# Shaping a minibinder for Stage III sporulation protein AH

A glutamate flanked by two histidines stands out on the target, Stage III sporulation protein AH from Paenibacillus. It places a negative charge in a site that also takes in several strands and a loop bearing leucines and tryptophans.

Target sequence: MYTILQEPAGNTYCTLIHLALEVCDTFILVKRDQMELEPEGLELLERLQPYFIETKKDDGWPGTRLLGHYADIHYFSSSPAAADILLAYTHSLYSWVQPRLPDDLCFLKGGQPWLVNTAHEHMGSLHTEEEEELVRLEKSGLLIRDLTLSGWSW

Starting minibinder, 69 residues long: MVLMLYEHLIEVGEKFPDEVGRDFIARINELYEEAMRQMRQGKIVEASRQFLREAVEAFEEFERRLRAR

Predicted complex (target, then binder):
């Protein structure tokens, strides 16, 4: 697990989205029951319909658990063709928040989180062990830190 | 995410049941309590950013002490 130290924006954000769509199989967008979604966010969801897989009503998703409330968790097939849509509405990762946009764009690989984005807290993490993915992201300006001691023997 | 990082860091510290691990856990608990206090005041983003910054500093000190053993 690599903790993101600074919001990915501009070129870094663009690189992150392209890589995520390339290596992951699924992404999610969340609409909380407690808040409306503005017309722009509804338009985005309509444009993503060709990639739609399913919606689950739940009180939790990667990095987040609601207490006493629920959300619609929309699942989409991760296709490079979706990049233009995901890049058209914002230039930064933590902008994925209601009411303008759906909450917490996250990416999954093999049913496991690859990018956890808790945009409403301005925090995120990468869950990859692929060195080539990490090198590509760090070259784009992504600032991350391994806080796990995963490389330690004890 | 603050909770997720907090729980992860506590689990890391619990692998070292000596004074180095206990001091790290105590610091992380202190940081988490302050973050929750600020979040209850509506300072969500500020609390998250402060928690992250200070947790990274605490983790770096923890690493230094482990290497000095």
């Amino acid at each position: 697990m690599y903790t993101i130290l600074q919001e990915p924006a501009g070129n870094t954000y663009c690189t992150l989205i392209h890589l995520a769509l390339e290596v992951c199989d699924t992404f999610i967008l969340v609409k909380r029951d407690q808040m409306e979604l503005e017309p722009e966010g509804l338009e985005l969801l309509e444009r993503l319909q060709p990639y739609f897989i399913e919606t689950k009503k739940d009180d939790g998703w990667p990095g987040t658990r609601l207490l006493g409330h629920y959300a619609d968790i929309h699942y989409f097939s991760s296709s490079p063709a979706a990049a233009d849509i995901l890049l058209a509405y914002t230039h930064s990762l933590y902008s994925w928040v209601q009411p303008r946009l759906p909450d917490d764009l996250c990416f999954l690989k093999g049913g496991q989180p690859w990018l956890v984005n808790t945009a409403h807290e301005h925090m995120g993490s990468l869950h990859t062990e692929e060195e080539e993915e990490l090198v590509r992201l760090e070259k784009s300006g992504l600032l991350i830190r391994d806080l796990t001691l995963s490389g330690w023997s004890w | 995410m603050v909770l997720m990082l907090y729980e992860h860091l506590i689990e890391v510290g619990e692998k070292f049941p000596d004074e180095v691990g206990r001091d790290f856990i105590a610091r992380i608990n202190e940081l988490y309590e302050e973050a929750m206090r600020q979040m209850r005041q509506g300072k969500i983003v500020e609390a998250s950013r402060q928690f992250l910054r200070e947790a990274v500093e605490a983790f770096e000190e923890f690493e230094r002490r482990l290497r000095a053993r």

The binder meets this site mainly through its first and third helices. Each variant is made from the running best, initially the starting design, and compared with it. Every structure and outcome reflects a prediction model's view of the interface, not a lab measurement.

## 1. E60A

For the E60A variant, predicted affinity rises relative to the starting design. Position 60, in binder helix 3, only grazes target R145, whether it holds glutamate or alanine. Elsewhere, binder M1 and M4 gain contacts while binder V2, H8 and L52 each give one up. Nothing local explains the gain, but E60A is carried forward.

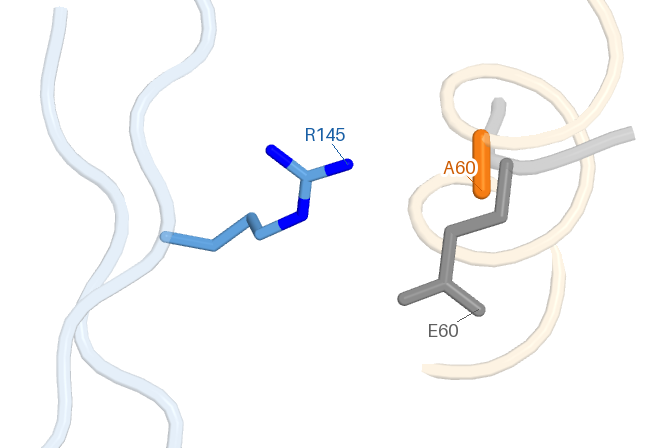
E60A beside target R145, with the old side chain in gray, the new one in orange and the target in blue. In every panel, a dashed line is a polar contact in that particular model; only those that persist from model to model count as bonds in the text.

## 2. S48E

The S48E variant, set against the running best, is predicted to be a much weaker binder. In helix 3, binder S48 rests against target E121 and M123 and hydrogen-bonds to the E121 backbone. Glutamate loses that bond and brings its negative charge close to that of E121, while binder V2 and I44 also lose hold of this target residue. Charge repulsion is the likely cause, and serine stays.

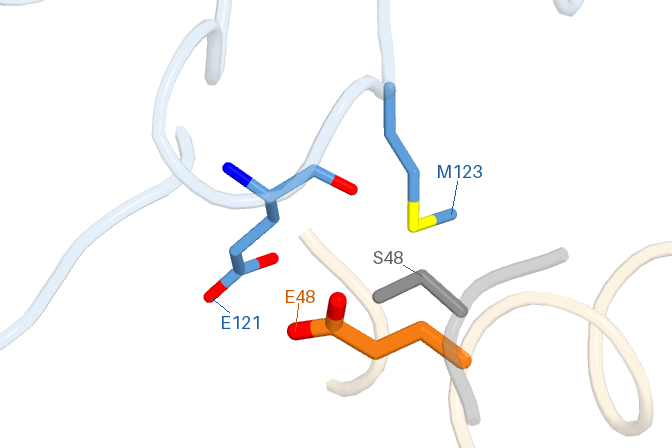
S48E with target E121 and M123.

## 3. F59M

Per the model, binding after F59M moves sharply downward. The ring of binder F59, in helix 3, lies against target R145, L147 and L149. Methionine still reaches both leucines but leaves the arginine, as does binder V56. Being hydrophobic is apparently not enough here: a broad, rigid ring may cover this surface better than a flexible chain. F59 is retained.

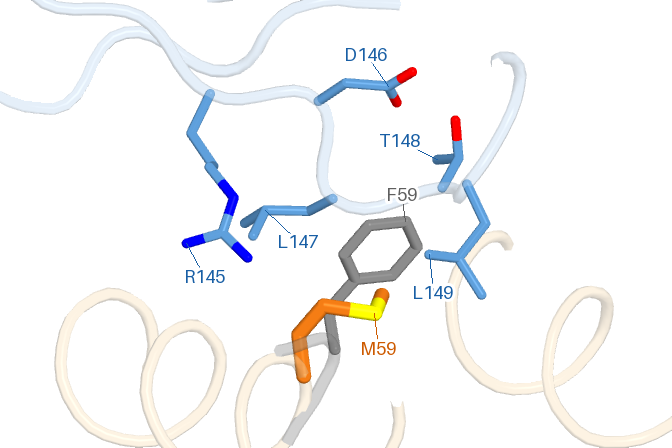
F59M along target residues R145 to L149.

## 4. R49Q

The computed verdict on R49Q is that it makes little difference. Binder R49, in helix 3, scarcely reaches target H122, whereas glutamine settles against it and hydrogen-bonds to its backbone. Next door, however, binder S48 loses its bond to the backbone of target E121. One bond may simply offset the other, and the change is not kept.

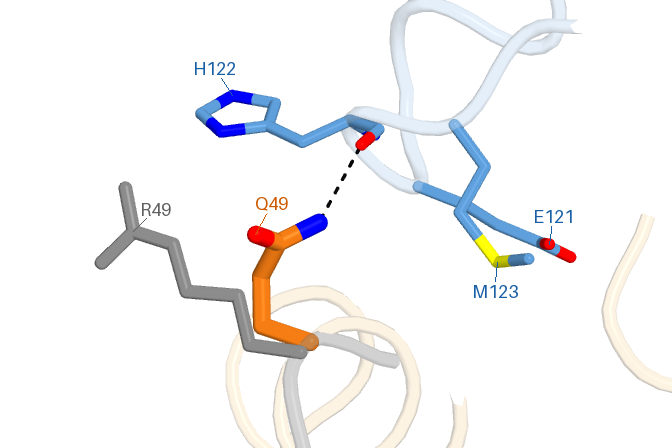
R49Q with target E121, H122 and M123.

## 5. M4S/L66Q

The M4S/L66Q variant is expected to bind less strongly than the running best. In helix 1, binder M4 contacts target M1, V116 and H127, while the short serine only brushes target G63. In helix 3, binder L66 leans on target W152, while glutamine finds no lasting partner. Both changes remove nonpolar contact, so either could be responsible. Neither is kept.

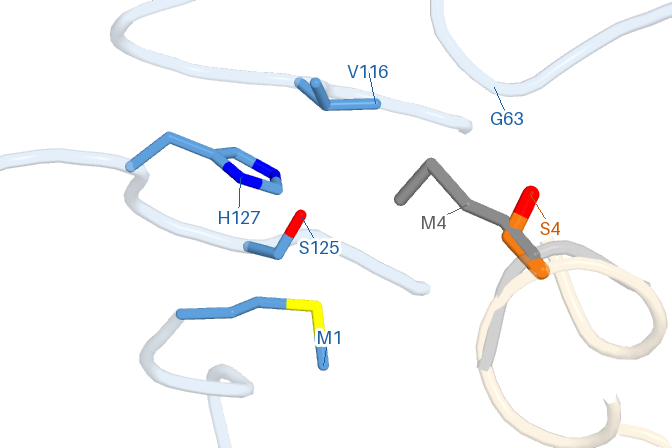
M4S among target M1, G63, V116 and H127.

## 6. A60L

With A60L, modelled affinity worsens. Leucine makes no more of target R145 than alanine does, and along the same helix, binder L52 and V56 lose touch with target T3 and R145, respectively. Alanine has now outperformed both glutamate and leucine, which suggests that a small side chain suits this position, though its own contacts do not show why. A60 stays.

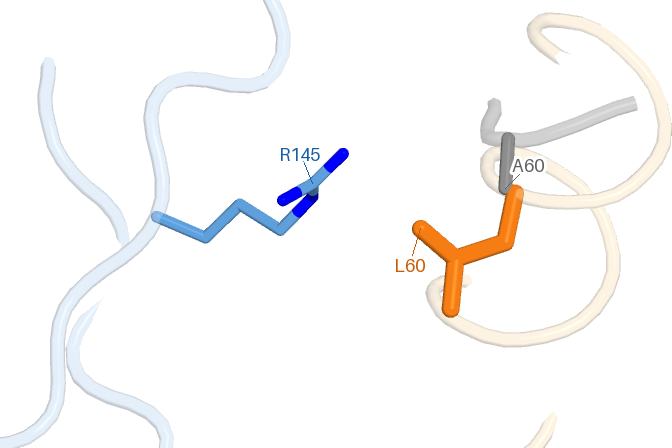
A60L beside target R145.

## 7. L52N

For the L52N variant, predicted affinity rises above that of the running best. Binder L52, in helix 3, sits against target T3 and M123. Asparagine preserves the M123 contact and adds hydrogen bonds to target T3 and the backbone of target I4. An amide of roughly leucine's size probably suits this strand because it can pair with polar groups that leucine can only cover. L52N joins E60A in the running best.

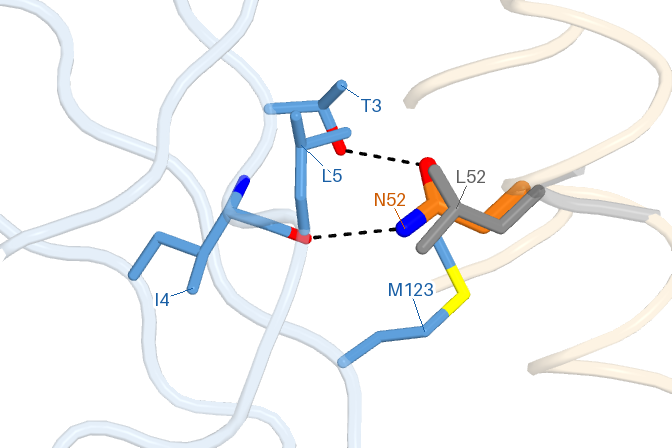
L52N with target T3, I4, L5 and M123.

## 8. M4H/V45D

Set against the running best, M4H/V45D is a far weaker binder in the prediction. At binder position 4, histidine keeps contact with target M1 and G63 but trades target V116 for H127. At binder position 45, in helix 3, aspartate stays against target H122 and adds a hydrogen bond to it.

The cost might come from losing nonpolar contact, or from placing an acid in the neighborhood of target E121. The two changes cannot be judged separately, and both are dropped.

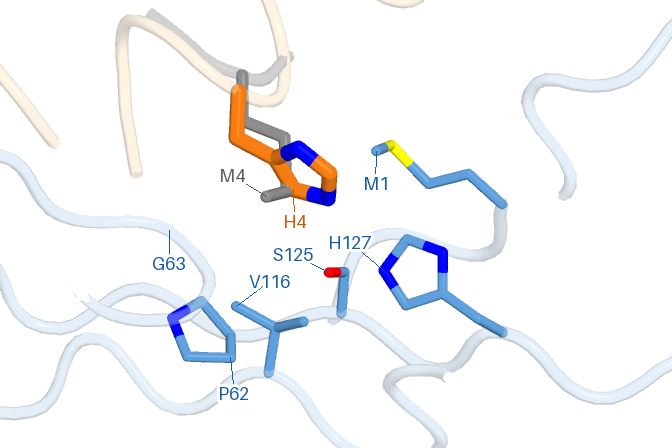
M4H among target M1, G63, V116 and H127.

## 9. H8Y

Modelled binding after H8Y moves downward. Like the histidine it replaces in binder helix 1, tyrosine contacts target M1 and L147 and hydrogen-bonds to the L147 backbone. The visible loss is next door, where binder L9 parts from target L147. The larger ring may disturb the local fit, although the contacts offer only that hint. H8 stays.

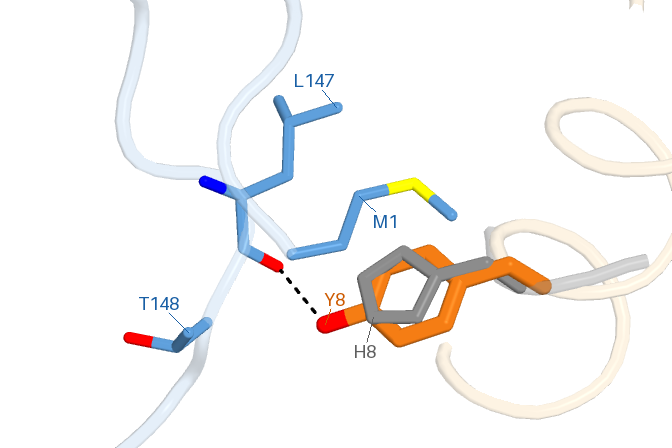
H8Y with target M1, L147 and T148.

## 10. F59R

The model judges F59R strongly detrimental. Arginine keeps contact with target L147 and forms a hydrogen bond to the backbone of target T148, but gives up phenylalanine's contacts with target R145 and L149. The salt bridge from binder E63 to target R145 also disappears. As with methionine, losing the ring seems costly, and a positive charge near R145 may add to the trouble. F59 remains.

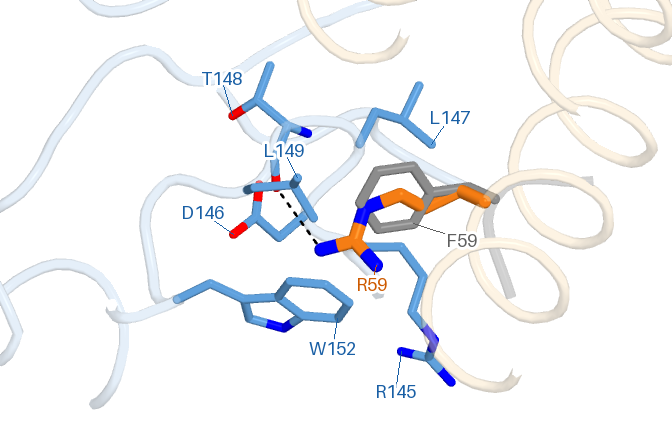
F59R with target R145 to L149 and W152.

## 11. L5F

The L5F variant is predicted to bind much less strongly than the running best. Binder L5, in helix 1, touches target M123, and phenylalanine extends that reach to target M1, T3 and L147. Meanwhile, binder M4 loses target G63. More contact need not mean a better fit: a bulky, rigid ring may crowd the space between helix and target. Leucine is retained.

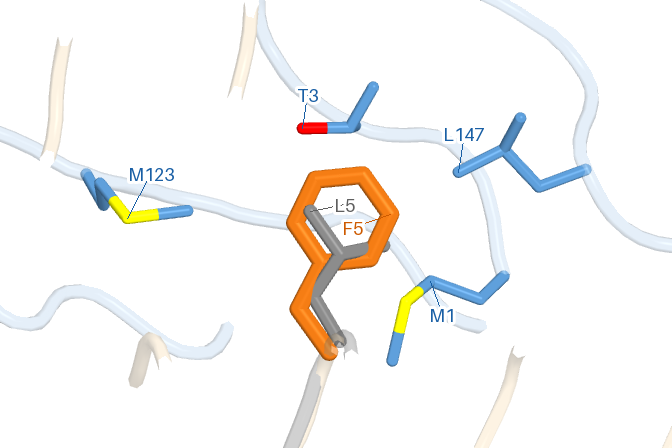
L5F among target M1, T3, M123 and L147.

## 12. V12E/M39R

With V12E/M39R, predicted affinity improves. Binder V12, in helix 1, lies against target L149, whereas glutamate hydrogen-bonds to that residue's backbone and rests on target T148. In helix 2, binder M39 hardly meets target E121, but arginine forms a salt bridge with it.

Both changes supply a polar partner, plausibly outweighing the loss of binder V2's bond to target E121 and binder F59's contact with target R145. Neither is tested alone, so the credit belongs to the pair, and both are carried forward.

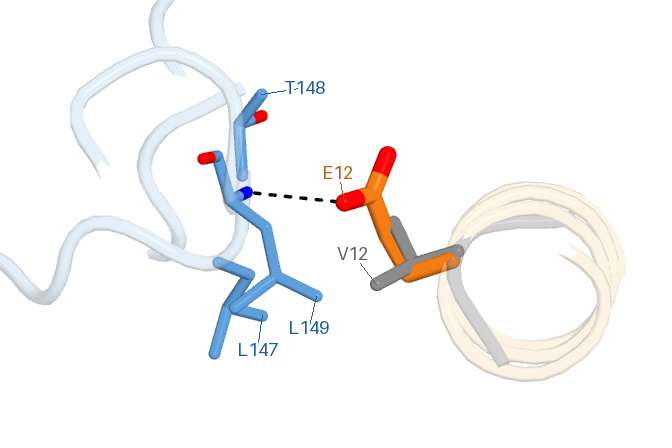
V12E with target L147, T148 and L149.

## 13. V45R/S48E

For V45R/S48E, predicted affinity falls steeply. In the running best, binder V45 sits against target E121 and H122, and binder S48 hydrogen-bonds to E121. The model cannot place the variant reliably on the target, so there are no new contacts to interpret. S48E already fared badly alone, and adding a positive charge one helical turn away does not rescue it. The effect of V45R itself is unknown, and neither change is kept.

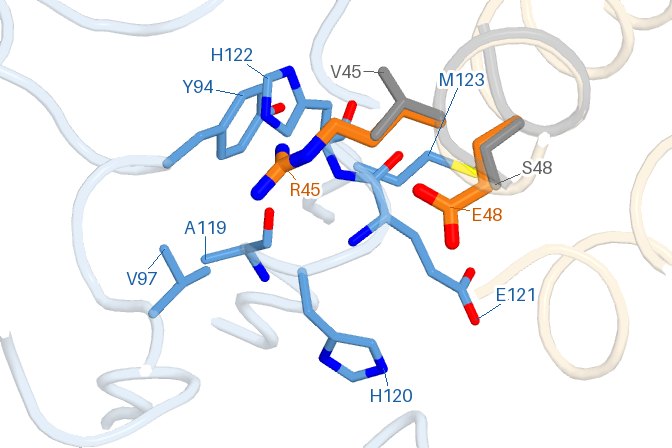
V45R/S48E laid onto the earlier design's pose, with target H120, E121, H122 and M123.

## 14. E63Y

Compared with the running best, E63Y is modelled as a much weaker binder. Binder E63, in helix 3, forms a salt bridge with target R145. Tyrosine instead lies against target W152 and W154 and hydrogen-bonds to the W152 backbone. Over in helix 1, binder M4, L5 and H8 all lose interactions. The new aromatic contacts apparently cannot make up for these losses and the missing charge pair, so E63 stays.

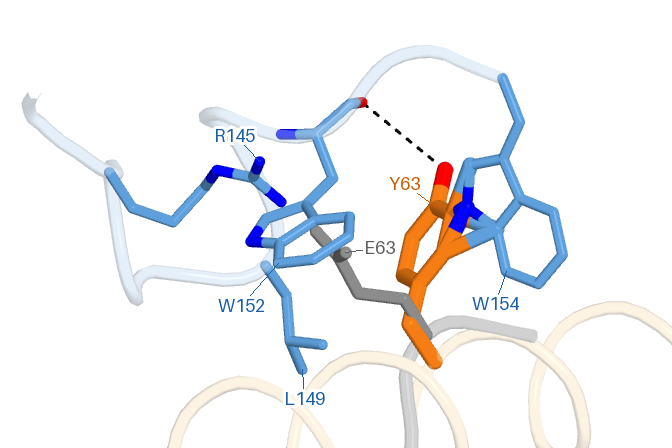
E63Y with target R145, L149, W152 and W154.

## 15. L5M

Per the model, binding after L5M stays about level. In the current running best, binder L5 contacts target M1 and L147. Methionine keeps L147 and exchanges target M1 for T3. Its flexible chain, close to leucine in size, can probably adapt where phenylalanine could not. With no clear gain, leucine stays.

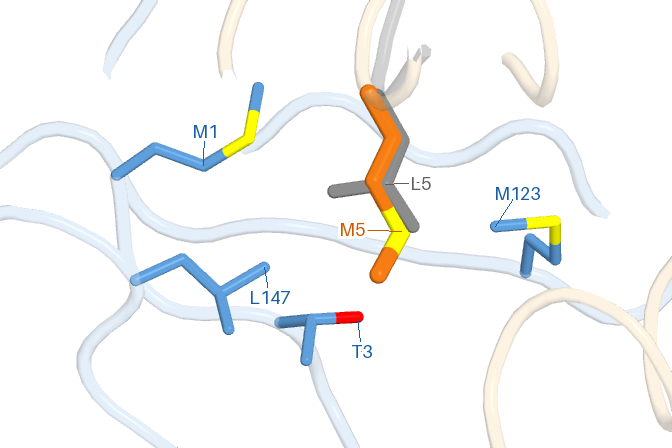
L5M among target M1, T3, M123 and L147.

## 16. H8A/L66M

The computed verdict on H8A/L66M is strongly detrimental. Binder H8 contacts target M1 and L147 and hydrogen-bonds to both the L147 backbone and target T148. Alanine keeps only the M1 contact. Binder L66 spans target L149, W152 and W154, while methionine reaches only W154. Both changes reduce contact with the target's terminal loop, so either or both may be responsible. Neither is kept.

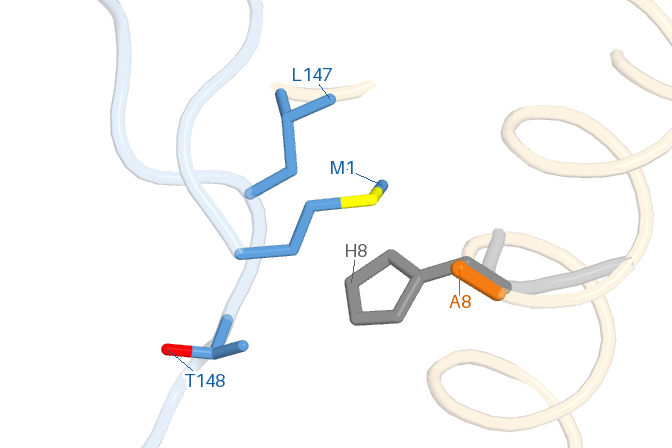
H8A with target M1, L147 and T148.

## 17. H8L

The H8L variant is expected to bind far less strongly than the running best. Leucine still touches target M1 and L147, but its side chain cannot make histidine's hydrogen bonds to L147 and T148. Binder M1 and M4 lose interactions too. Tyrosine, which kept the bond to the L147 backbone, cost less in an earlier design, suggesting that both hydrogen bonding and shape matter here. H8 is retained.

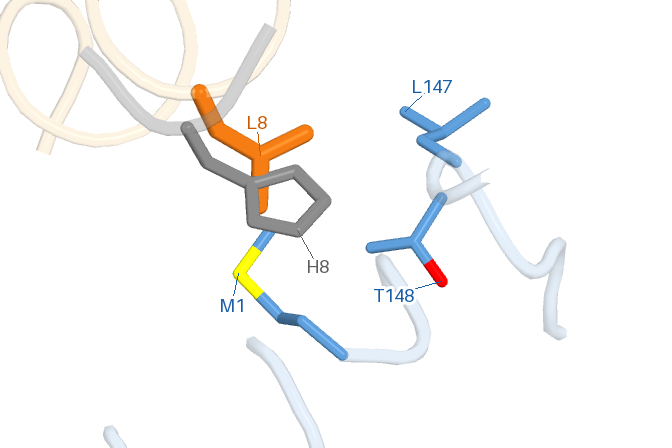
H8L with target M1, L147 and T148.

## The overall best

The best design is the one from variant 12, carrying V12E/M39R/L52N/E60A. It is predicted to bind far better than the starting design, and the model is confident in its interface.

Final sequence: MVLMLYEHLIEEGEKFPDEVGRDFIARINELYEEAMRQRRQGKIVEASRQFNREAVEAFAEFERRLRAR

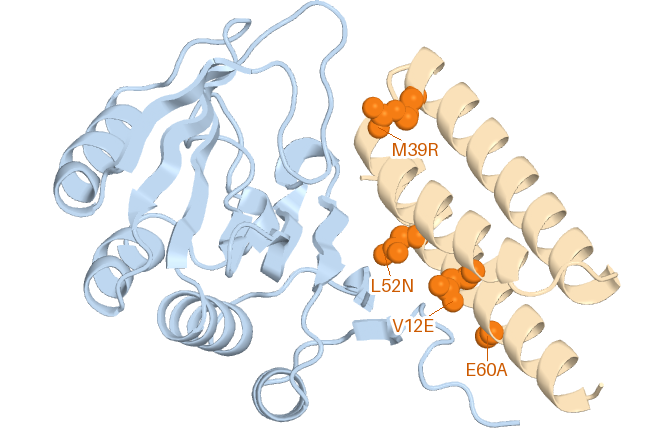
The final complex, with the target in pale blue, the binder in pale orange and the side chains that differ from the start as orange spheres.

## What this target wants from a binder

Along the target stretch from R145 to W154, the predictions favor nonpolar cover combined with well-placed polar partners. That means phenylalanine at binder position 59 over the target's leucines, histidine at 8 bonding to the loop, and glutamate at 63 paired with target R145. Leucine at binder position 66 appears to suit the tryptophans, though it was only ever changed alongside another residue.

On the target's strands, the predictions favor asparagine at binder position 52 for its hydrogen bonds, and a medium-sized nonpolar residue, leucine or methionine, at 5. The binder's methionines at 1 and 4 also make broad contact, but neither was tested alone.

Around target E121, the favored design has a small hydrogen-bonding serine at binder position 48, valine at 45 and a salt-bridging arginine at 39. That arginine's benefit is seen only together with glutamate at binder position 12, which bonds to the backbone of target L149.

The predictions argue against an acid at binder position 48, a bulky ring at 5, larger side chains in place of alanine at 60, and giving up the histidine at 8, the ring at 59 or the salt bridge at 63. On this target, they favor matching each patch's chemistry and available space over simply adding contacts.